Scientist: The target is a DUF1579 family protein from Rhodanobacteraceae, possibly just one domain of it, and the binder is a helical minibinder of 63 residues.

Target sequence: MHRSPRAQRGATFALAALAGAAGLFARTAPAQADTAPTLAPLAGFVGHWHCEGRFANGKPIRSSESFTIELGGQWLHMRHADEPPNRYLADSWWGYDKVAKHFTATVFDDFGGDRRYTSIGWAGDTLTLENVATSGYLDRFAFQRHGDDAYRVTYTYRNRSGAWQLGDEQSCMRDAQMPRS

Starting binder: MSTAEKLAKIIKKYADDYDGLKDALQKFKKTPSTPEEKEIYDEAVQMVKRGYSANEIAEALEE

Predicted structure:
């Protein structure tokens, strides 16, 4: 009689733990039944967010960010818009590469850019997009989740000296749901 | 002149004209031809996006 006590699997594995993982983390968009399974880990972003933060030089940023599931559930579309006096605008499309087995994002912006990023997914509460190198300039977005209704996004880049530098950081809070004035 | 010098001139010329700066940088995007020149372009554009002054960017590019 030498069953491992750790194999008390039956009780806990009655999927309370596993079902909790799927249901719990995917619940941030409970009405989004059309999210493709490969995008389910990103469903918590869906919605509208107001962000406040600063650039590394201390200038303030205010922005809105919105995420929607689009194109038959295959893409998570993110829109970022700075509030005056800043003017930066970007749309990005986040997907999943089933062959490479990682997330992707392409960022189109009002400077005519189309930078590409990949992510291996969540590491704890942080999801990091790293650029697909096309030059020696490297950059990253790190999204750190704080529950269902807040995240912090940090942009860093590596300058020619080889040291990673802060570019900007914003704290984002989920906006109230529709209908809203 | 070098790519860094050309970009510094553009950024200083349009320091008070954000829309003109965006247009000039987009027109310049195809001018870099080597990996090193593209790195300099990418750095300059990202610094503009992050609110650095024209002088700060020019100094960074001339390193």
């Amino acid at each position: 009689m030498h069953r491992s006590p750790r194999a008390q699997r039956g009780a806990t594995f009655a999927l309370a733990a596993l079902a909790g993982a799927a249901g719990l983390f995917a619940r941030t968009a409970p009405a989004q039944a059309d999210t493709a399974p490969t995008l389910a880990p990103l469903a918590g972003f869906v919605g509208h967010w107001h962000c406040e933060g600063r650039f590394a030089n201390g200038k303030p940023i205010r922005s809105s960010e919105s995420f929607t599931i689009e194109l038959g559930g295959q893409w998570l579309h993110m829109r970022h818009a700075d509030e005056p006096p800043n003017r930066y605008l970007a749309d990005s499309w986040w997907g999943y590469d089933k062959v490479a087995k990682h997330f992707t994002a392409t960022v189109f912006d009002d400077f005519g850019g189309d930078r590409r990023y990949t992510s291996i997914g969540w590491a704890g509460d942080t999801l990091t997009l790293e650029n697909v190198a096309t030059s020696g300039y490297l950059d990253r977005f790190a999204f750190q989740r704080h529950g269902d209704d807040a995240y912090r996004v940090t942009y860093t880049y590596r300058n020619r000296s080889g040291a990673w530098q802060l570019g900007d950081e914003q704290s984002c809070m989920r906006d109230a749901q529709m209908p809203r004035s | 002149m070098s790519t860094a010098e050309k970009l510094a001139k553009i950024i200083k010329k349009y320091a008070d004209d954000y829309d003109g700066l965006k247009d000039a940088l987009q027109k310049f995007k195809k001018t870099p031809s080597t990996p090193e020149e593209k790195e300099i372009y990418d750095e300059a554009v990202q610094m503009v996006k992050r609110g650095y002054s024209a002088n700060e960017i020019a100094e960074a590019l001339e390193e």

Where do they meet?

Colleague: On a patch of target strands and loops. The binder's helices 2 and 3 surround the target's Phe111, which has the charged Arg87, Asp109, Asp110 and Arg115 nearby. Helix 3 also runs past the target's Tyr137, Tyr155 and Asp168, and helix 4 reaches Arg160. All structures and outcomes here come from computation, not from experiment.

Scientist: Each candidate is made from the best design so far and compared with it. What does Lys22→Glu do, in the binder's helix 2?

Colleague: It is predicted to destabilize the complex greatly. Lys22 lies against the target's Asp110 and Phe111 and forms a salt bridge with Asp110. Glutamate touches the same residues but puts one negative charge beside another, so attraction probably turns into repulsion. Lys22 stays.

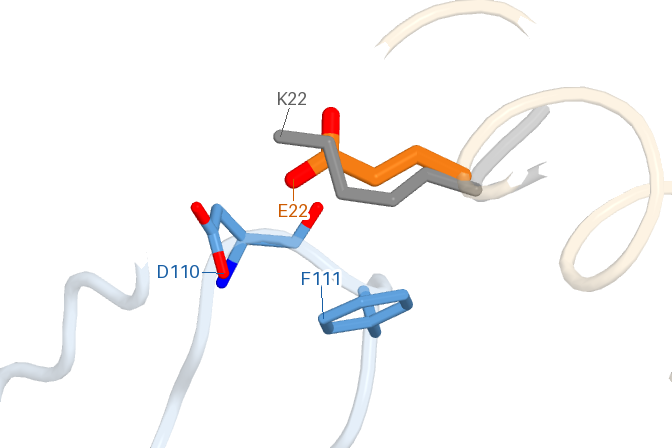
Lys22→Glu beside the target's Asp110 and Phe111, with the old side chain gray, the new one orange and target residues blue. These views use one predicted model apiece and draw its polar contacts as dashes; some don't hold up in repeat predictions, and the text doesn't count them.

Scientist: And Gln26→Met in helix 2, together with Pro35→Asn in helix 3?

Colleague: Predicted affinity is higher, and both replacements are carried forward. Gln26 rests on the target's Phe111, while methionine covers Gly112 as well. Asn35 sits against the target's Ser135, which proline only grazes. A flexible nonpolar chain plausibly suits the aromatic ring, but the replacements come together, so neither can take the credit alone.

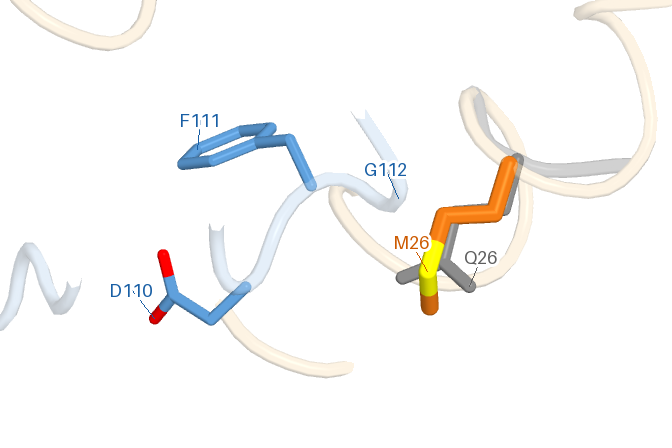
Gln26→Met with the target's Asp110, Phe111 and Gly112.

Scientist: What about Gln46→Arg, in helix 3?

Colleague: The modelled interaction gets much weaker, so Gln46 remains. Glutamine fits against the target's Tyr137 and Tyr157, and arginine adds Tyr155. Elsewhere, though, the binder's Lys29 loses its hydrogen bond to the target's Gly112 backbone, Glu39 leaves Gly136 and Tyr137, and Lys49 ends up near the like-charged Arg115. The longer, charged side chain seems to unsettle the wider interface.

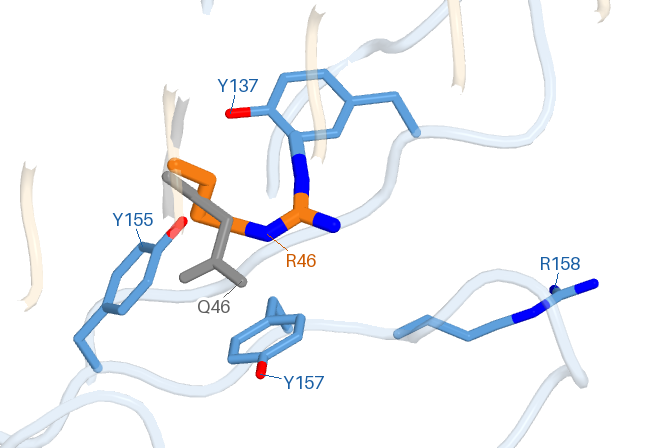
Gln46→Arg among the target's Tyr137, Tyr155, Tyr157 and Arg158.

Scientist: How does Arg50→Glu fare, at the end of helix 3?

Colleague: Predicted affinity is about the same, and the replacement is not adopted. Arg50 touches the target's Phe55, Tyr155 and Gly167 and forms a salt bridge with Asp168. Glutamate gives up Tyr155 and the bridge, but gains a backbone hydrogen bond to Asn57, while the binder's Ile40 and Gln46 pick up contacts. Either those gains compensate or the bridge contributes little.

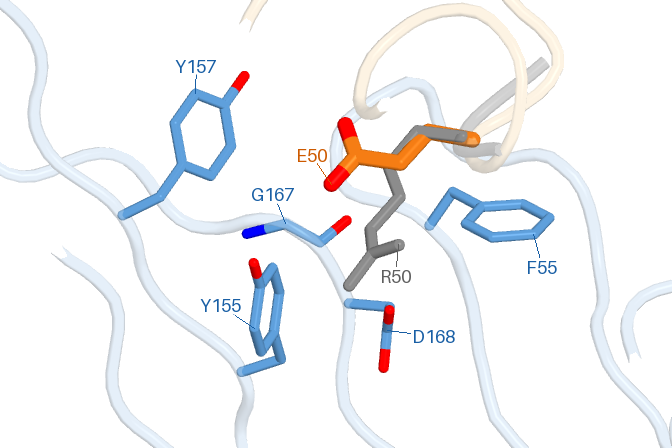
Arg50→Glu near the target's Phe55, Tyr155, Tyr157, Gly167 and Asp168.

Scientist: What happens with Glu39→Ala and Lys49→Arg, both in helix 3?

Colleague: That candidate is less likely to bind, by the model, and is dropped. Glu39 lies along the target's Gly136, Tyr137, Asn159 and Arg160, hydrogen bonding to the Arg160 backbone. Alanine reaches only Gly136 and Tyr137. Lys49 touches the target's Tyr88 and Phe111 and forms a salt bridge with Asp109, whereas arginine keeps only Tyr88. Either loss could be responsible.

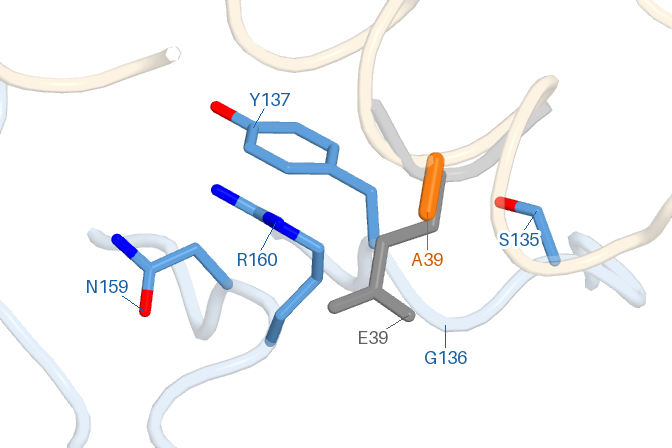
Glu39→Ala with the target's Ser135, Gly136, Tyr137, Asn159 and Arg160.

Scientist: And Asn35→Asp, near the start of that helix?

Colleague: The modelled interaction is essentially unchanged. The side chains have similar shapes and both rest against the target's Ser135, so the added charge appears to matter little. The best design so far keeps Asn35.

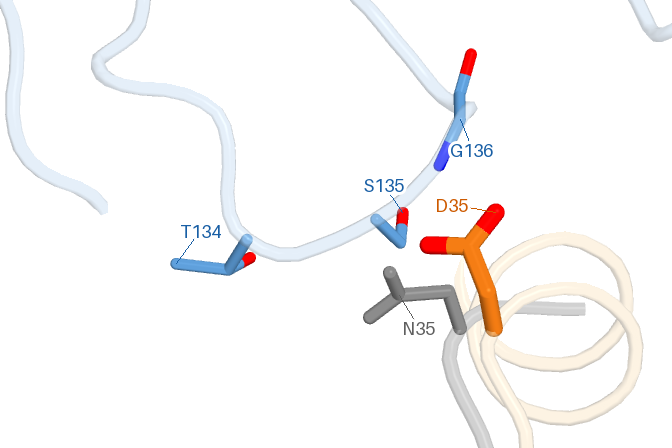
Asn35→Asp beside the target's Thr134, Ser135 and Gly136.

Scientist: What does Asp42→Glu do, further along helix 3?

Colleague: It makes predicted affinity far lower, so Asp42 stays. Both acids form a salt bridge with the target's Arg115, hydrogen bond to Ser135 and touch Tyr137. The binder's Lys22 even gains a hydrogen bond to the target's Asp110 backbone. The contacts don't explain the drop, though the extra methylene may be hard to accommodate.

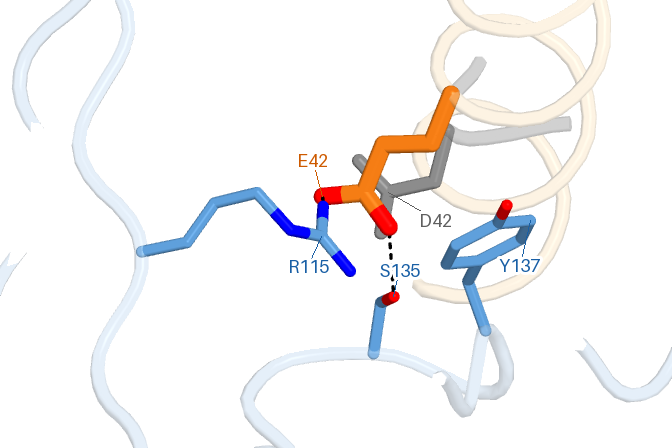
Asp42→Glu with the target's Arg115, Ser135 and Tyr137.

Scientist: And its neighbor, with Glu43→Ala?

Colleague: By the model, this candidate is far less likely to bind, and Glu43 is retained. Glutamate leans on the target's Tyr137 and hydrogen bonds to Asn159. Alanine is short and has no polar group, which may remove an anchor. The binder's placement becomes too uncertain, however, to say what contacts it would make.

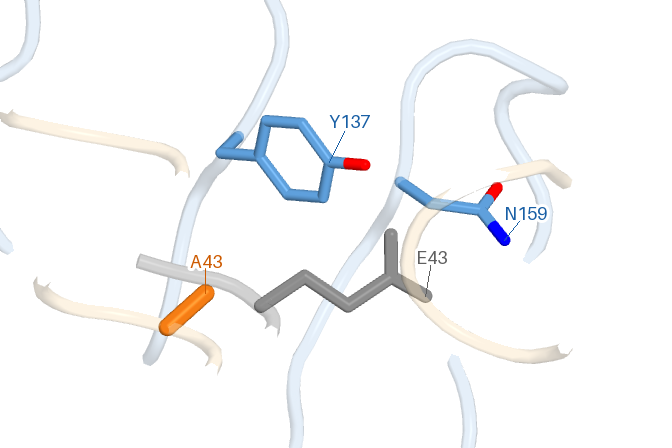
Glu43→Ala near the target's Tyr137 and Asn159.

Scientist: Back at position 39, what about Glu39→Arg?

Colleague: It is predicted to destabilize the complex and is set aside. Arginine still touches the target's Gly136, Tyr137 and Arg160, but loses glutamate's contact with Asn159 and its hydrogen bond to the Arg160 backbone. It also brings a positive charge close to Arg160. The missing bond and the repulsion may both contribute.

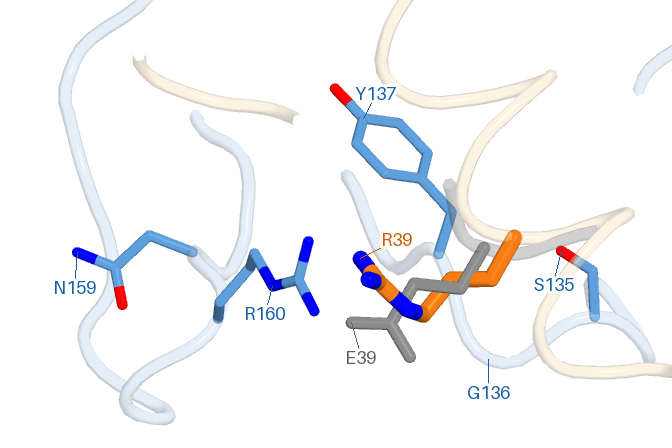
Glu39→Arg alongside the target's Ser135, Gly136, Tyr137, Asn159 and Arg160.

Scientist: How about Tyr18→His in helix 2 with Lys49→Gly in helix 3?

Colleague: The modelled interaction gets far weaker, and neither is kept. Tyr18 touches the target's Arg87 and Phe111, but histidine reaches only Arg87. Glycine loses the lysine's salt bridge to the target's Asp109 and merely brushes Tyr88 and Phe111. The binder shifts, gaining a salt bridge from its Lys38 to the target's Asp114 while its Glu39 loses contacts. Stripping cover from Phe111 is a plausible cause, though the two effects can't be separated.

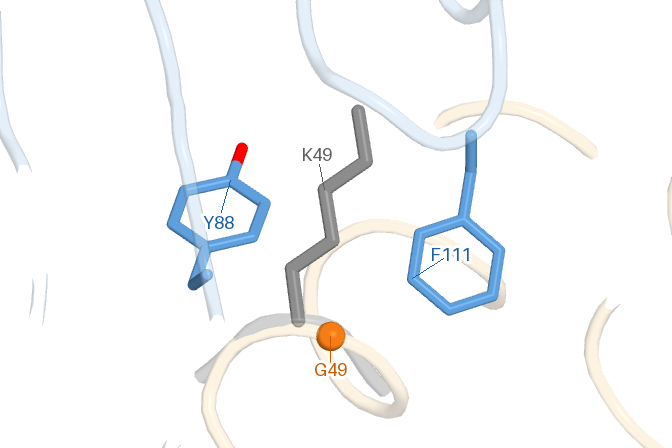
Lys49→Gly near the target's Tyr88 and Phe111, with the old binder laid onto the new pose.

Scientist: And Lys49→Arg with Tyr52→Phe, in the loop after helix 3?

Colleague: Predicted affinity is much lower, so both are discarded. This time arginine preserves the lysine's contacts with the target's Tyr88, Phe111 and Asp109, but sits close to the positive Arg115, which loses its salt bridge to the binder's Asp42. Tyr52 only skims the target's Ala56 and Asn57, while phenylalanine settles against Tyr157. The disturbed charge network may be the problem, but neither replacement is isolated.

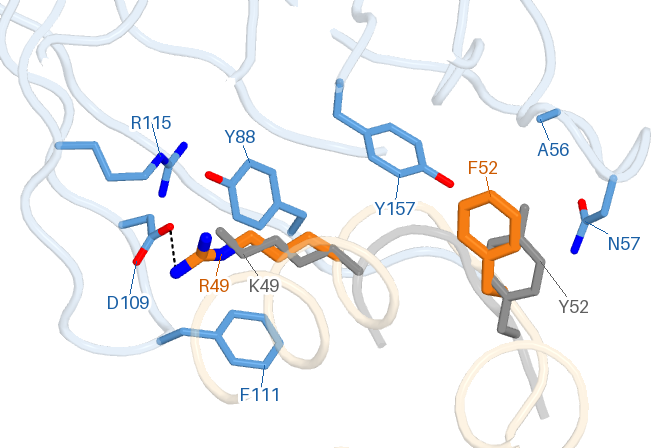
Lys49→Arg and Tyr52→Phe with the target's Ala56, Asn57, Tyr88, Asp109, Phe111, Arg115 and Tyr157.

Scientist: Back at position 50, what about Arg50→Met?

Colleague: It is predicted to stabilize the complex and joins the best design so far. Methionine gives up arginine's contact with the target's Phe55 and the salt bridge to Asp168, keeps Tyr155 and Gly167, and adds Tyr157. The binder's Gly51 also gains a backbone hydrogen bond to the target's Asn57. Since glutamate is tolerated here too, the bridge looks dispensable, and a nonpolar chain seems to suit the tyrosine rings better than either charge.

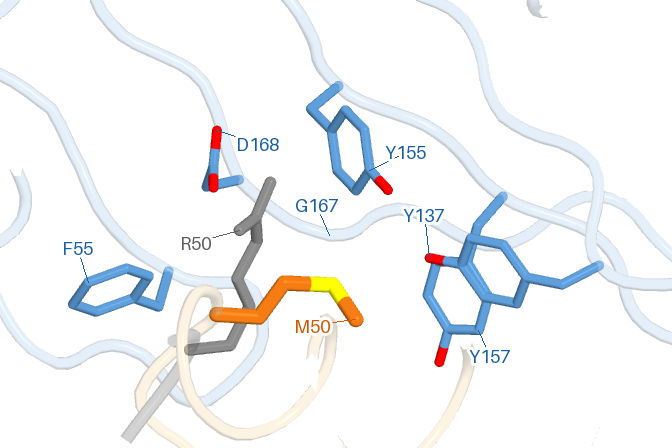
Arg50→Met among the target's Phe55, Tyr137, Tyr155, Tyr157, Gly167 and Asp168.

Scientist: What does Glu39→Ala do by itself?

Colleague: The modelled interaction gets weaker, and Glu39 stays. In this background, glutamate touches the target's Gly136 and Tyr137 and engages Arg160 through both a salt bridge and a hydrogen bond to its backbone. Alanine touches only Ser135 and Gly136. Together with the arginine result, that suggests a preference for an acid long enough to reach toward Arg160.

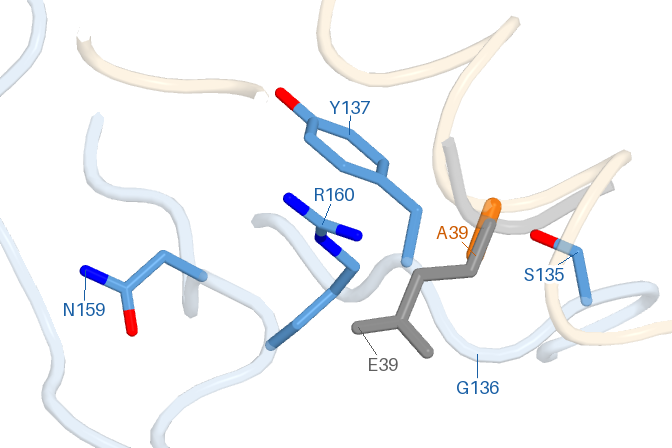
Glu39→Ala alone, with the target's Ser135, Gly136, Tyr137, Asn159 and Arg160.

Scientist: And Gly51→Gln, in the loop after helix 3?

Colleague: This candidate is more likely to bind, by the model, and becomes the best design so far. Glycine offers only backbone hydrogen bonds, to the target's Asn57 and Lys59. Glutamine loses the one to Lys59 but keeps Asn57, lies against Phe55 and hydrogen bonds to Asn86. Its side chain probably helps by pairing a stretch of carbon for the ring with an amide for the polar neighbor.

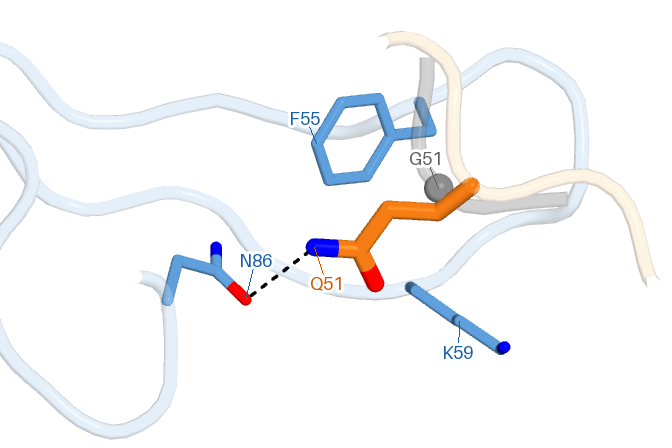
Gly51→Gln with the target's Phe55, Lys59 and Asn86.

Scientist: What about Glu63→Lys, at the binder's C-terminus?

Colleague: Predicted affinity hardly moves, and Glu63 is left in place. Either side chain makes only glancing contact with the target's Arg160, which is probably why reversing the charge matters so little.

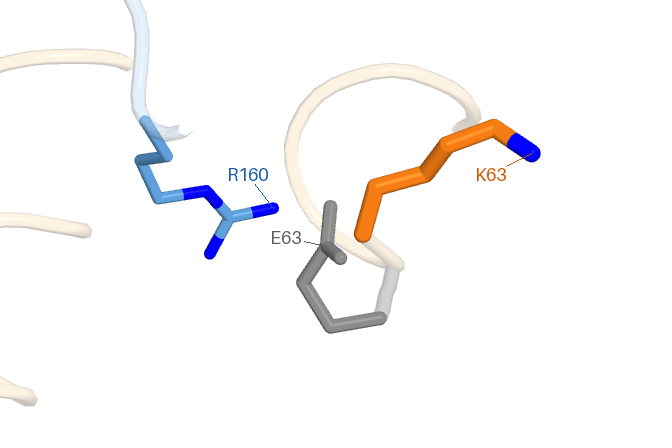
Glu63→Lys near the target's Arg160.

Scientist: And Lys29→Tyr, in helix 2?

Colleague: It is predicted to destabilize the complex substantially, so Lys29 remains. Lysine hydrogen bonds to the target's Gly112 backbone and forms a salt bridge with Asp114, while tyrosine finds no lasting contact. The binder's Met26 also leaves Gly112, and its Gln51 and Tyr52 lose hydrogen bonds to the target's Asn86 and Tyr157. New contacts from the binder's Lys22 and Lys38 don't compensate. The lysine seems to help hold the whole binder in position.

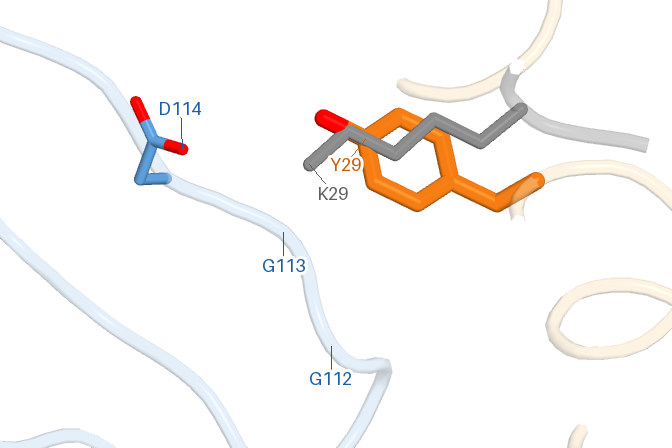
Lys29→Tyr beside the target's Gly112, Gly113 and Asp114.

Scientist: Which design comes out best overall?

Colleague: The one carrying Gln26→Met, Pro35→Asn, Arg50→Met and Gly51→Gln. Its predicted affinity is far higher than the starting design's, and its interface is modelled with confidence.

Final binder: MSTAEKLAKIIKKYADDYDGLKDALMKFKKTPSTNEEKEIYDEAVQMVKMQYSANEIAEALEE

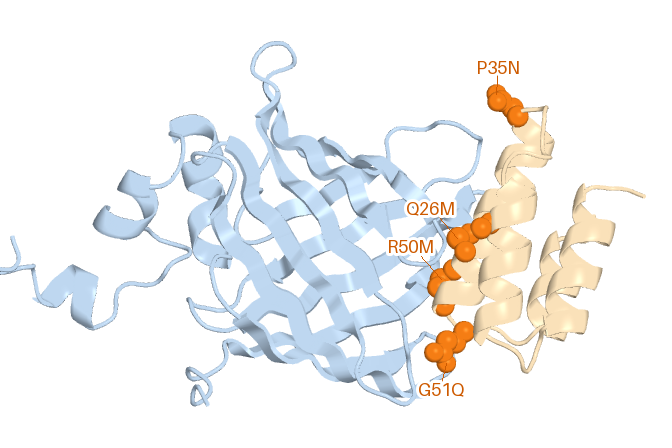
The whole final complex, with the target pale blue, the binder pale orange and the side chains that differ from the start as orange spheres.

Scientist: So what does this target want from a binder?

Colleague: The predictions favor a snug, largely nonpolar cover for the target's Phe111, supplied by the binder's Tyr18, Leu25, Met26, Val45 and Val48 and the carbon chains of Lys22 and Lys49. Around it they favor matched charges: the binder's Lys22 for the target's Asp110, Lys29 for Asp114, and the short Asp42 for Arg115. Lys49 pairs with the target's Asp109, although it is never varied alone.

They also favor glutamates at binder positions 39 and 43, near the target's Tyr137 and Arg160, and glutamine over arginine at 46. Methionine at 50 suits the target's Tyr155 and Tyr157, and glutamine at 51 reaches Phe55 and Asn86. Positions 35 and 63 tolerate the charge changes tried.

What the predictions disfavor is reversing the charge at 22 or 39, cutting 39 or 43 back to alanine, putting tyrosine at 29, or lengthening the side chain at 42 or 46, even when its own contacts appear to survive.